# A minibinder against a tyrosine-rich Helicobacter protein

Tyrosine is the signature residue of this site on the Helicobacter protein annotated as "Bacterial surface protein 26-residue". Its rings line the target's loops, beside a helix bearing arginine, lysine and isoleucine.

Target sequence: MSKKIYKPQTKEELENLVNDESIHLGDIDTSAIDYMAFLFRDSTRKDFSGIESWDVSNVTNMGYMFSGAKFFNADISKWNVSKVTYMGYMFENAKSFNQPLNSWDVSNVTIMAYMFSGAKSFNQPLDSWDTSNVTNMAGMFGDATSFNQPLESWDISNVEYIAYMLSGAESFNQSLESWNLTIRERKICFG

Starting binder, 64 residues: MTEEERERLKRYKKYLKAAYRAVERAKHQVMAGMDGDEEIINKLPEISDALREILDDILDKLYD

Computed backbone of the complex, before any changes:
């Protein structure tokens, strides 16, 4: 286990560290942090090396975490996100992001609204995700122009908001027959 | 419906969808933990719902 130099105890301390680009992200022990919403929102950082090693196992909220982080593309597939309940906007307009996420335990997530909206490079399988607690998928892949992965395995029975989920997902060409959407629900989803 | 009327509805949809997304973005920043004025915050879901109802009506007219 590599030695970590910094161990922020608050979100504010973590924000100060990540906004100092002379600090290598791998030197930060994030294990005391339970809230990471907005952390890299609109970040112009190009080098995210070391973020792969972050312990995010206590984090409950990752809303907007990489929203607008146009150069972000680090492999965070090994993150333990099992306590996260909110992922809304997490990769919104993260235009370079295209890393595997299928191994994530998202079973406690309730909000995925706009999660990949405008994530124009993203095209990774998500079919292993347990979506049974998700209530909001509005705009989730809106304008995600490269996305074309199967979604039929998803349990959408608790989804109350599906508007524009695939609006502008120009490459998407997968069956959604198992979702049993009405004609109106389909129009709204692709609207 | 004439072609001109259809194109007018498509323009309304475009602008109202942009407004809906902006209100949704504000609403979700509060839900993600951004501090704000409670009176303003409590009105955002009502505004979002009203915009969605209008957009749904436009979709019904365009694809009837």
């Amino acid at each position: 286990m590599s030695k970590k130099i910094y161990k922020p105890q608050t979100k504010e301390e973590l924000e100060n560290l990540v906004n100092d680009e002379s600090i290598h992200l791998g030197d930060i022990d994030t294990s005391a942090i339970d809230y990471m919403a907005f952390l890299f929102r609109d970040s112009t950082r190009k080098d995210f090396s070391g973020i792969e090693s972050w312990d995010v196992s206590n984090v409950t909220n990752m809303g907007y975490m990489f929203s607008g982080a146009k150069f972000f593309n680090a492999d965070i597939s090994k993150w333990n996100v099992s306590k996260v309940t909110y992922m809304g906007y997490m990769f919104e307009n993260a235009k370079s992001f295209n890393q595997p996420l299928n191994s994530w335990d998202v079973s406690n997530v309730t909000i995925m609204a706009y999660m990949f909206s405008g994530a124009k490079s993203f095209n990774q399988p998500l079919d292993s995700w347990d979506t049974s607690n998700v209530t909001n998928m509005a705009g989730m892949f809106g304008d995600a122009t490269s996305f074309n992965q199967p979604l039929e395995s998803w349990d959408i029975s608790n989804v109350e908001y599906i508007a524009y989920m695939l609006s502008g997902a120009e490459s998407f060409n997968q069956s959604l027959e198992s979702w049993n959407l009405t004609i109106r629900e389909r129009k709204i989803c692709f609207g | 419906m004439t072609e001109e009327e259809r194109e007018r509805l498509k323009r309304y949809k475009k602008y109202l969808k942009a407004a809906y997304r902006a209100v949704e973005r504000a609403k979700h920043q509060v839900m993600a933990g951004m501090d704000g004025d409670e009176e303003i915050i409590n009105k955002l879901p009502e505004i979002s719902d009203a915009l969605r109802e209008i957009l749904d009506d436009i979709l019904d007219k365009l694809y009837d």

All structures and outcomes here are computed predictions, and none comes from an experiment. Each variant is compared with the parent sequence, meaning the best design so far. Mutations are always in the binder.

## The binder's loop and flanking helices

Q: What does G33->S do in the binder's loop?

A: Predicted binding is greatly reduced. G33 only grazes target Y35, and the serine variant has no reliable bound structure. So faint a contact does not explain the loss. Glycine stays.

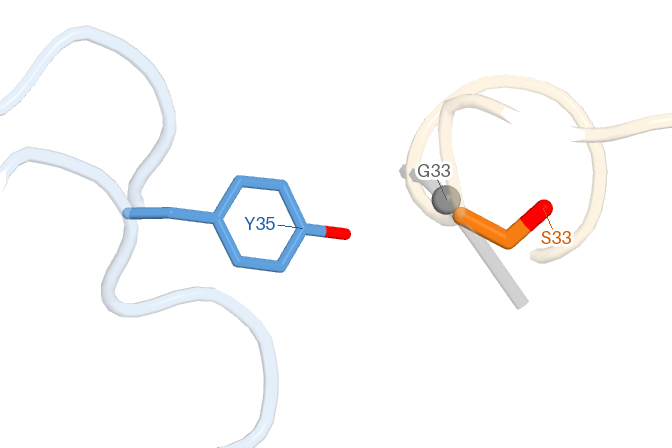
G33->S near target Y35, with the old side chain gray, the new one orange and target residues blue. Throughout, dashed lines are the polar contacts of just the one model drawn; the text follows the consensus of the predictions, so the two can differ.

Q: How does R52->Q in helix 2 fare?

A: It leaves predicted binding essentially unchanged. Arginine brushes target Y161, while glutamine brushes target A163 and Y164. Neither engages firmly, and the parent sequence stands.

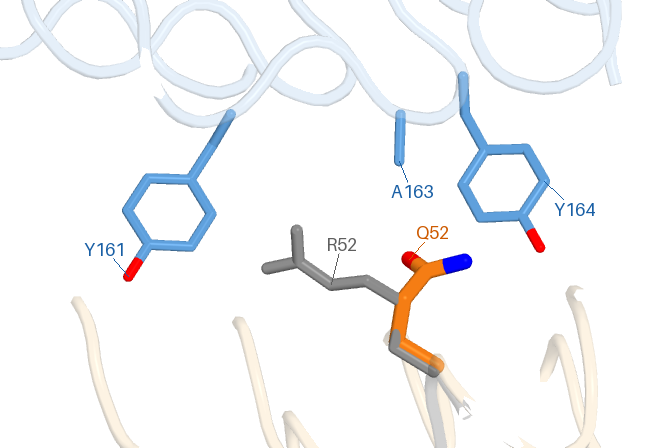
R52->Q with target Y161, A163 and Y164.

Q: What follows from pairing R21->L and Q29->E in helix 1?

A: Predicted binding is improved, and both are kept. Position 21 trades a salt bridge with target D143 for packing against target Y114. E29 preserves glutamine's contacts with target F38 and Y64 and adds a salt bridge to target R41. Binder H28 also reaches target Y114, while binder M34 leaves target F38. Neither mutation can be credited alone.

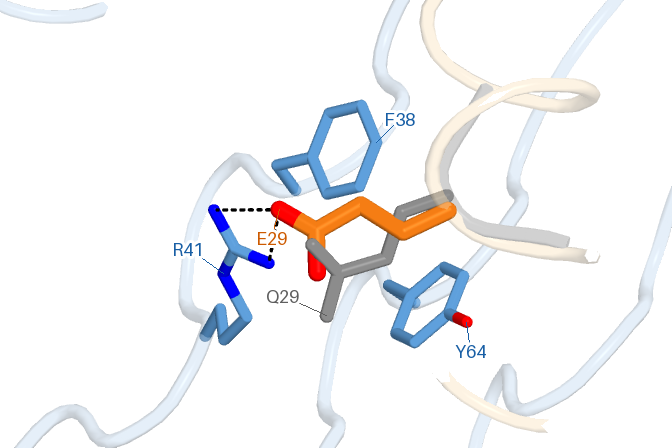
Q29->E with target F38, R41 and Y64.

Q: What about K13->S with R25->L, also in helix 1?

A: This variant is far inferior by the score and is dropped. It cannot be placed on the target with confidence. K13 hardly meets the target, whereas R25 lies against target Y64 and Y89, hydrogen-bonds to target S67 and pairs with target E92. Losing arginine's polar reach is the likelier cause, though the mutations are not separated.

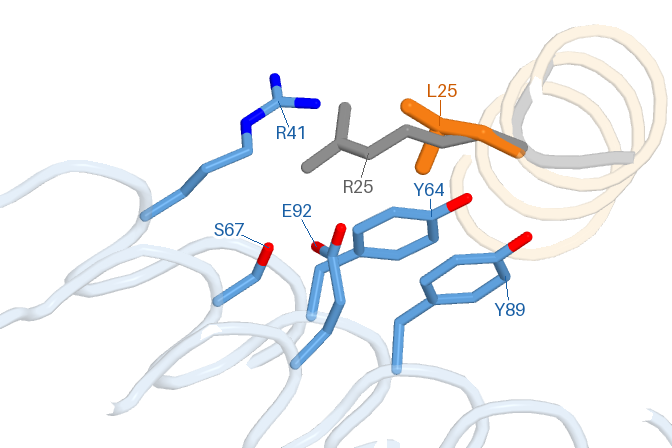
R25->L, overlaid on the parent's pose, with target R41, Y64, S67, Y89 and E92.

Q: What does R52->L do in helix 2?

A: It improves predicted binding and joins the parent sequence. Leucine settles against target A163 and I188, which arginine only skims. Since glutamine makes no difference, this patch probably prefers a nonpolar partner. Elsewhere, binder D56 and D57 replace D60 in salt bridges with target R184, and binder H28 gains contact with target A113.

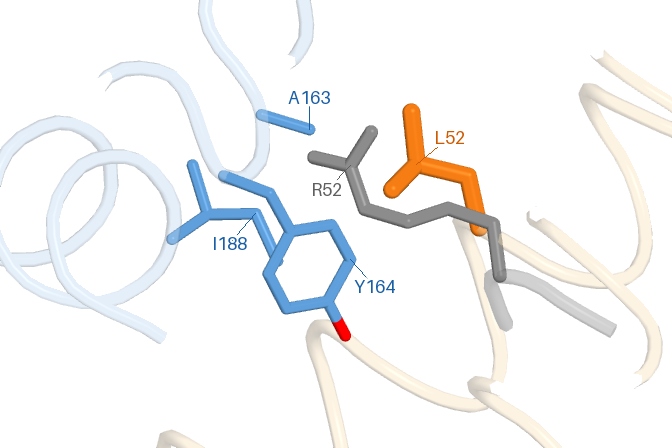
R52->L with target A163, Y164 and I188.

Q: How does G33->S fare in this parent sequence?

A: Predicted binding is about the same, so glycine remains. Either residue lightly touches target Y35 and F38, although with serine, binder M34 rests against target Y35. The contrast with the first variant suggests that the surrounding sequence matters.

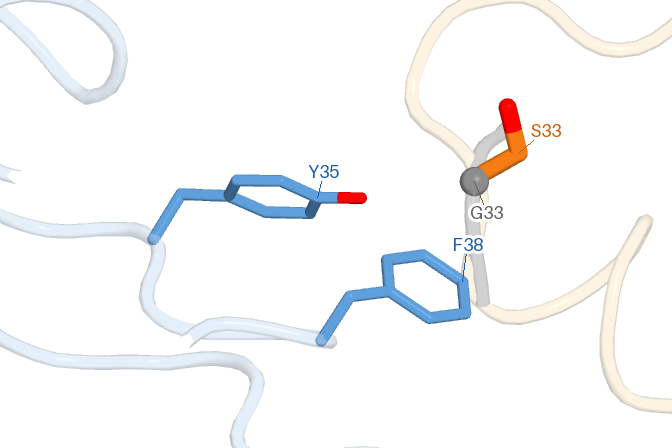
G33->S with target Y35 and F38.

## Along the target's aromatic loops

Q: What happens with H28->D in helix 1?

A: Predicted binding is sharply reduced, and histidine is retained. H28 nestles among target Y64, Y89, A113 and Y114 and hydrogen-bonds to target Y86. With aspartate, no dependable complex emerges. A short, charged side chain plausibly cannot replace a ring in this aromatic cluster.

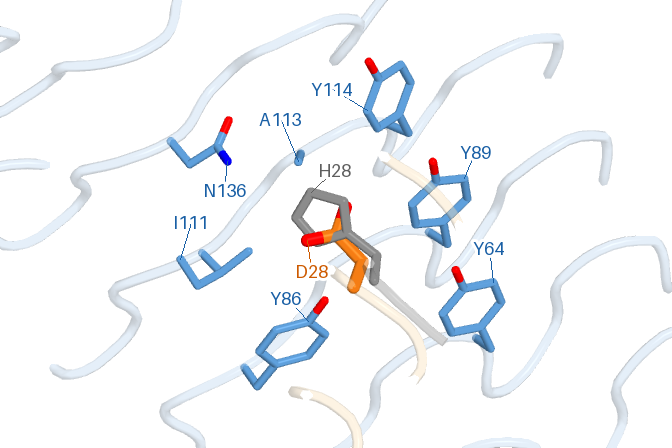
H28->D with target residues including Y64, Y86, Y89, A113 and Y114.

Q: And E29->I in helix 1 with Y63->L in helix 2?

A: The pair is inferior by the score and is set aside. Isoleucine still lies against target F38 and Y64 but gives up the salt bridge to target R41. Leucine, like tyrosine, contacts target K187, as binder L59 now does too. The missing charge pair may explain the decline, but Y63->L could contribute.

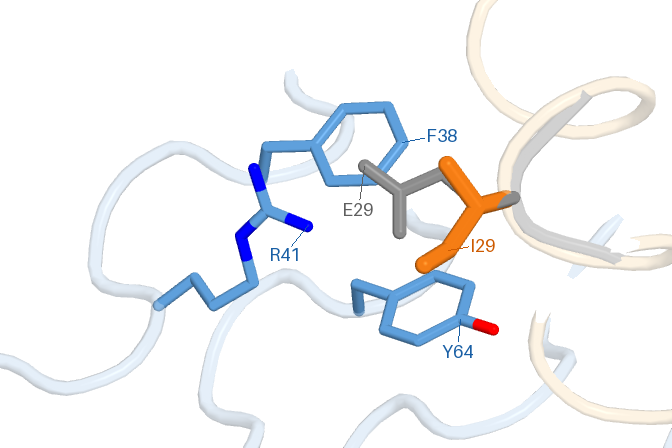
E29->I with target F38, R41 and Y64.

Q: What is the effect of K17->F in helix 1?

A: It greatly reduces predicted binding, so lysine stays. Phenylalanine keeps the packing against target Y164 but loses hydrogen bonds to target S167 and the backbone of target G191. Binder D57 and D60 also lose contact with target R184, so the bulky ring may disturb this end of the interface.

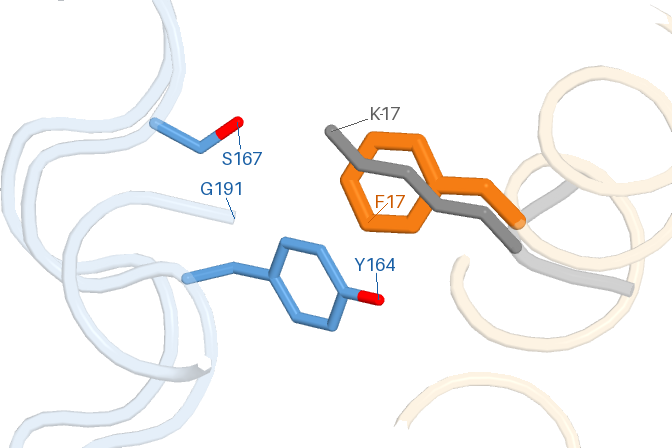
K17->F with target Y164, S167 and G191.

Q: How does P45->Q in helix 2 compare?

A: It is superior by the score and is carried forward. Proline has no lasting target contact, whereas glutamine reaches target Y161. Binder M34 gains packing and a backbone hydrogen bond with target Y35, while packing is lost between binder E29 and target Y64, and between binder D60 and target R184. The gain may reflect the new contacts, a more regular helix without proline, or both.

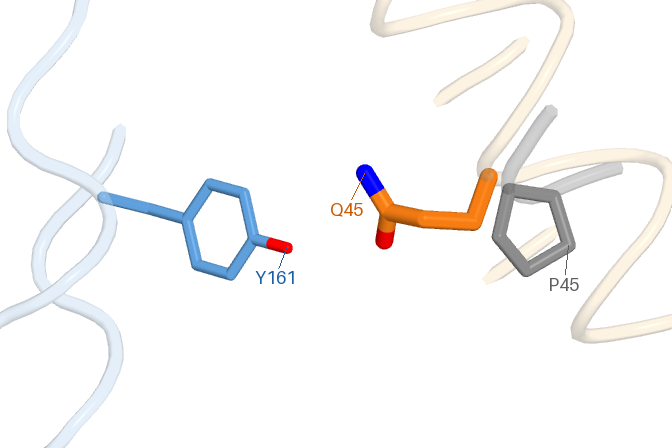
P45->Q with target Y161.

## The target's helix and neighboring loops

Q: What if G33->S in the loop accompanies D56->E in helix 2?

A: Predicted binding is improved, and both enter the parent sequence. Glutamate, one carbon longer, keeps the salt bridge to target R184 and also reaches target I188. Serine, like glycine, only grazes target Y35 and F38. The contacts point toward E56, but no variant tests it alone.

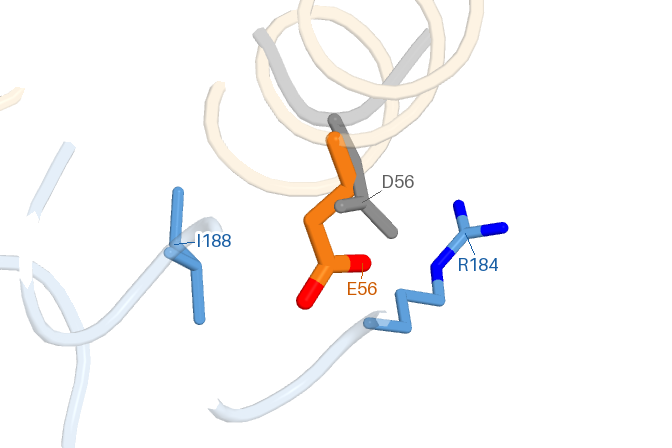
D56->E with target R184 and I188.

Q: What does K17->S do in helix 1?

A: Predicted binding holds roughly level, and the parent sequence stands. Lysine's packing against target Y164 and hydrogen bond to target S167 give way to a hydrogen bond with that tyrosine. Binder K13 also bonds to the backbone of target G191, perhaps compensating.

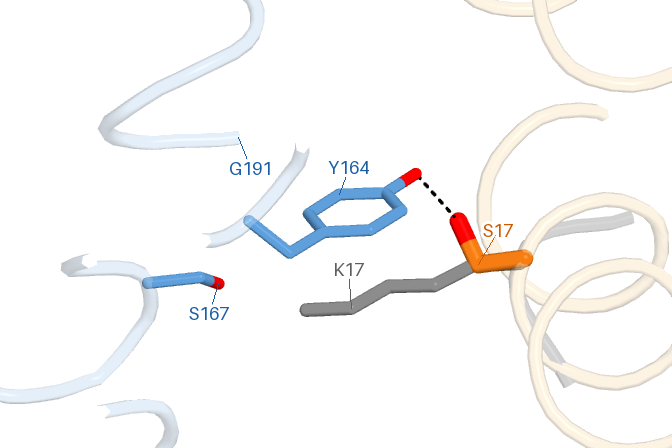
K17->S with target Y164, S167 and G191.

Q: How do R25->Y in helix 1 and Q45->M in helix 2 fare together?

A: They are far inferior by the score, and neither is kept. In the parent, R25 forms a salt bridge with target E92, and Q45 hydrogen-bonds to target Y161. The replacements are poorly suited to those roles, but the variant's placement is too uncertain to show its contacts, and either could be responsible.

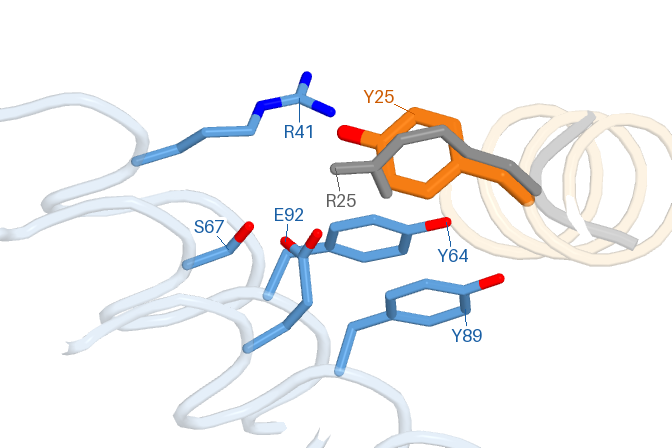
R25->Y, overlaid on the parent's pose, with target R41, Y64, S67, Y89 and E92.

Q: What comes of K17->E in helix 1 with D60->N in helix 2?

A: Predicted binding is essentially unchanged, and neither is adopted. E17 loses the bond to target S167 but both touches and hydrogen-bonds to target Y164. N60 swaps salt bridges with target R184 and K187 for a hydrogen bond to the latter. Binder D57 also loses its bridge to target R184, while binder L59 meets target G191. These shifts may offset one another.

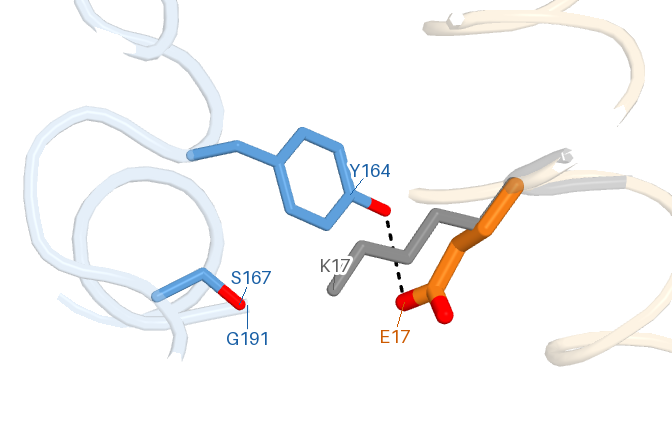
K17->E with target Y164, S167 and G191.

Q: What about Y20->V in helix 1 with D64->Y at the binder's tail?

A: Predicted binding is reduced, so the parent sequence is retained. Y20 covers target A163 and Y164, but valine reaches only the latter. Y64 of the binder lies against target I183 and K187, where aspartate merely brushes the lysine. Target I188 gains binder L55 and loses binder E56. The new tail contacts may not repay the loss of the ring at position 20, though the effects are not isolated.

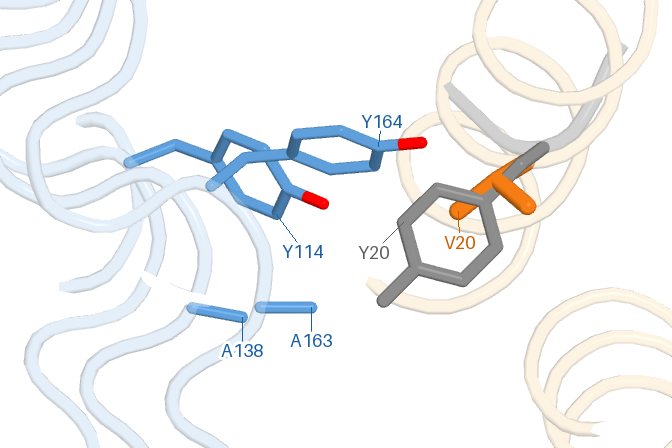
Y20->V with target Y114, A138, A163 and Y164.

## The whole interface

The best design carries R21->L, Q29->E, G33->S, P45->Q, R52->L and D56->E. It is far superior to the start by the score, and its interface is predicted with confidence.

Final sequence: MTEEERERLKRYKKYLKAAYLAVERAKHEVMASMDGDEEIINKLQEISDALLEILEDILDKLYD

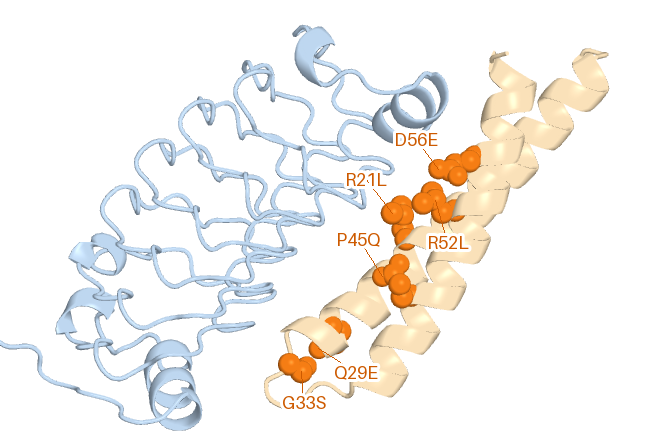
The final complex, with the target pale blue, the binder pale orange and side chains that differ from the start as orange spheres.

The predictions favor a helix 1 that fits among the target's aromatic rings and answers the charges beside them. Binder H28 and the small A32 sit against target Y64 and Y86, with a positive R25 facing target E92 and a negative E29 facing target R41. An aromatic Y20 and a nonpolar L21 on the binder cover target Y164 and Y114, respectively.

On helix 2, they favor glutamine at 45 against target Y161, leucine at 52 on target A163 and I188, and acidic side chains at 56 and 57 near target R184.

Binder position 17 tolerates several polar residues, and serine at 33 depends on context. The predictions disfavor phenylalanine at 17 and aspartate at 28. On the less direct evidence of paired mutations, they also disfavor removing the charges at 25 and 29 or shrinking the ring at 20.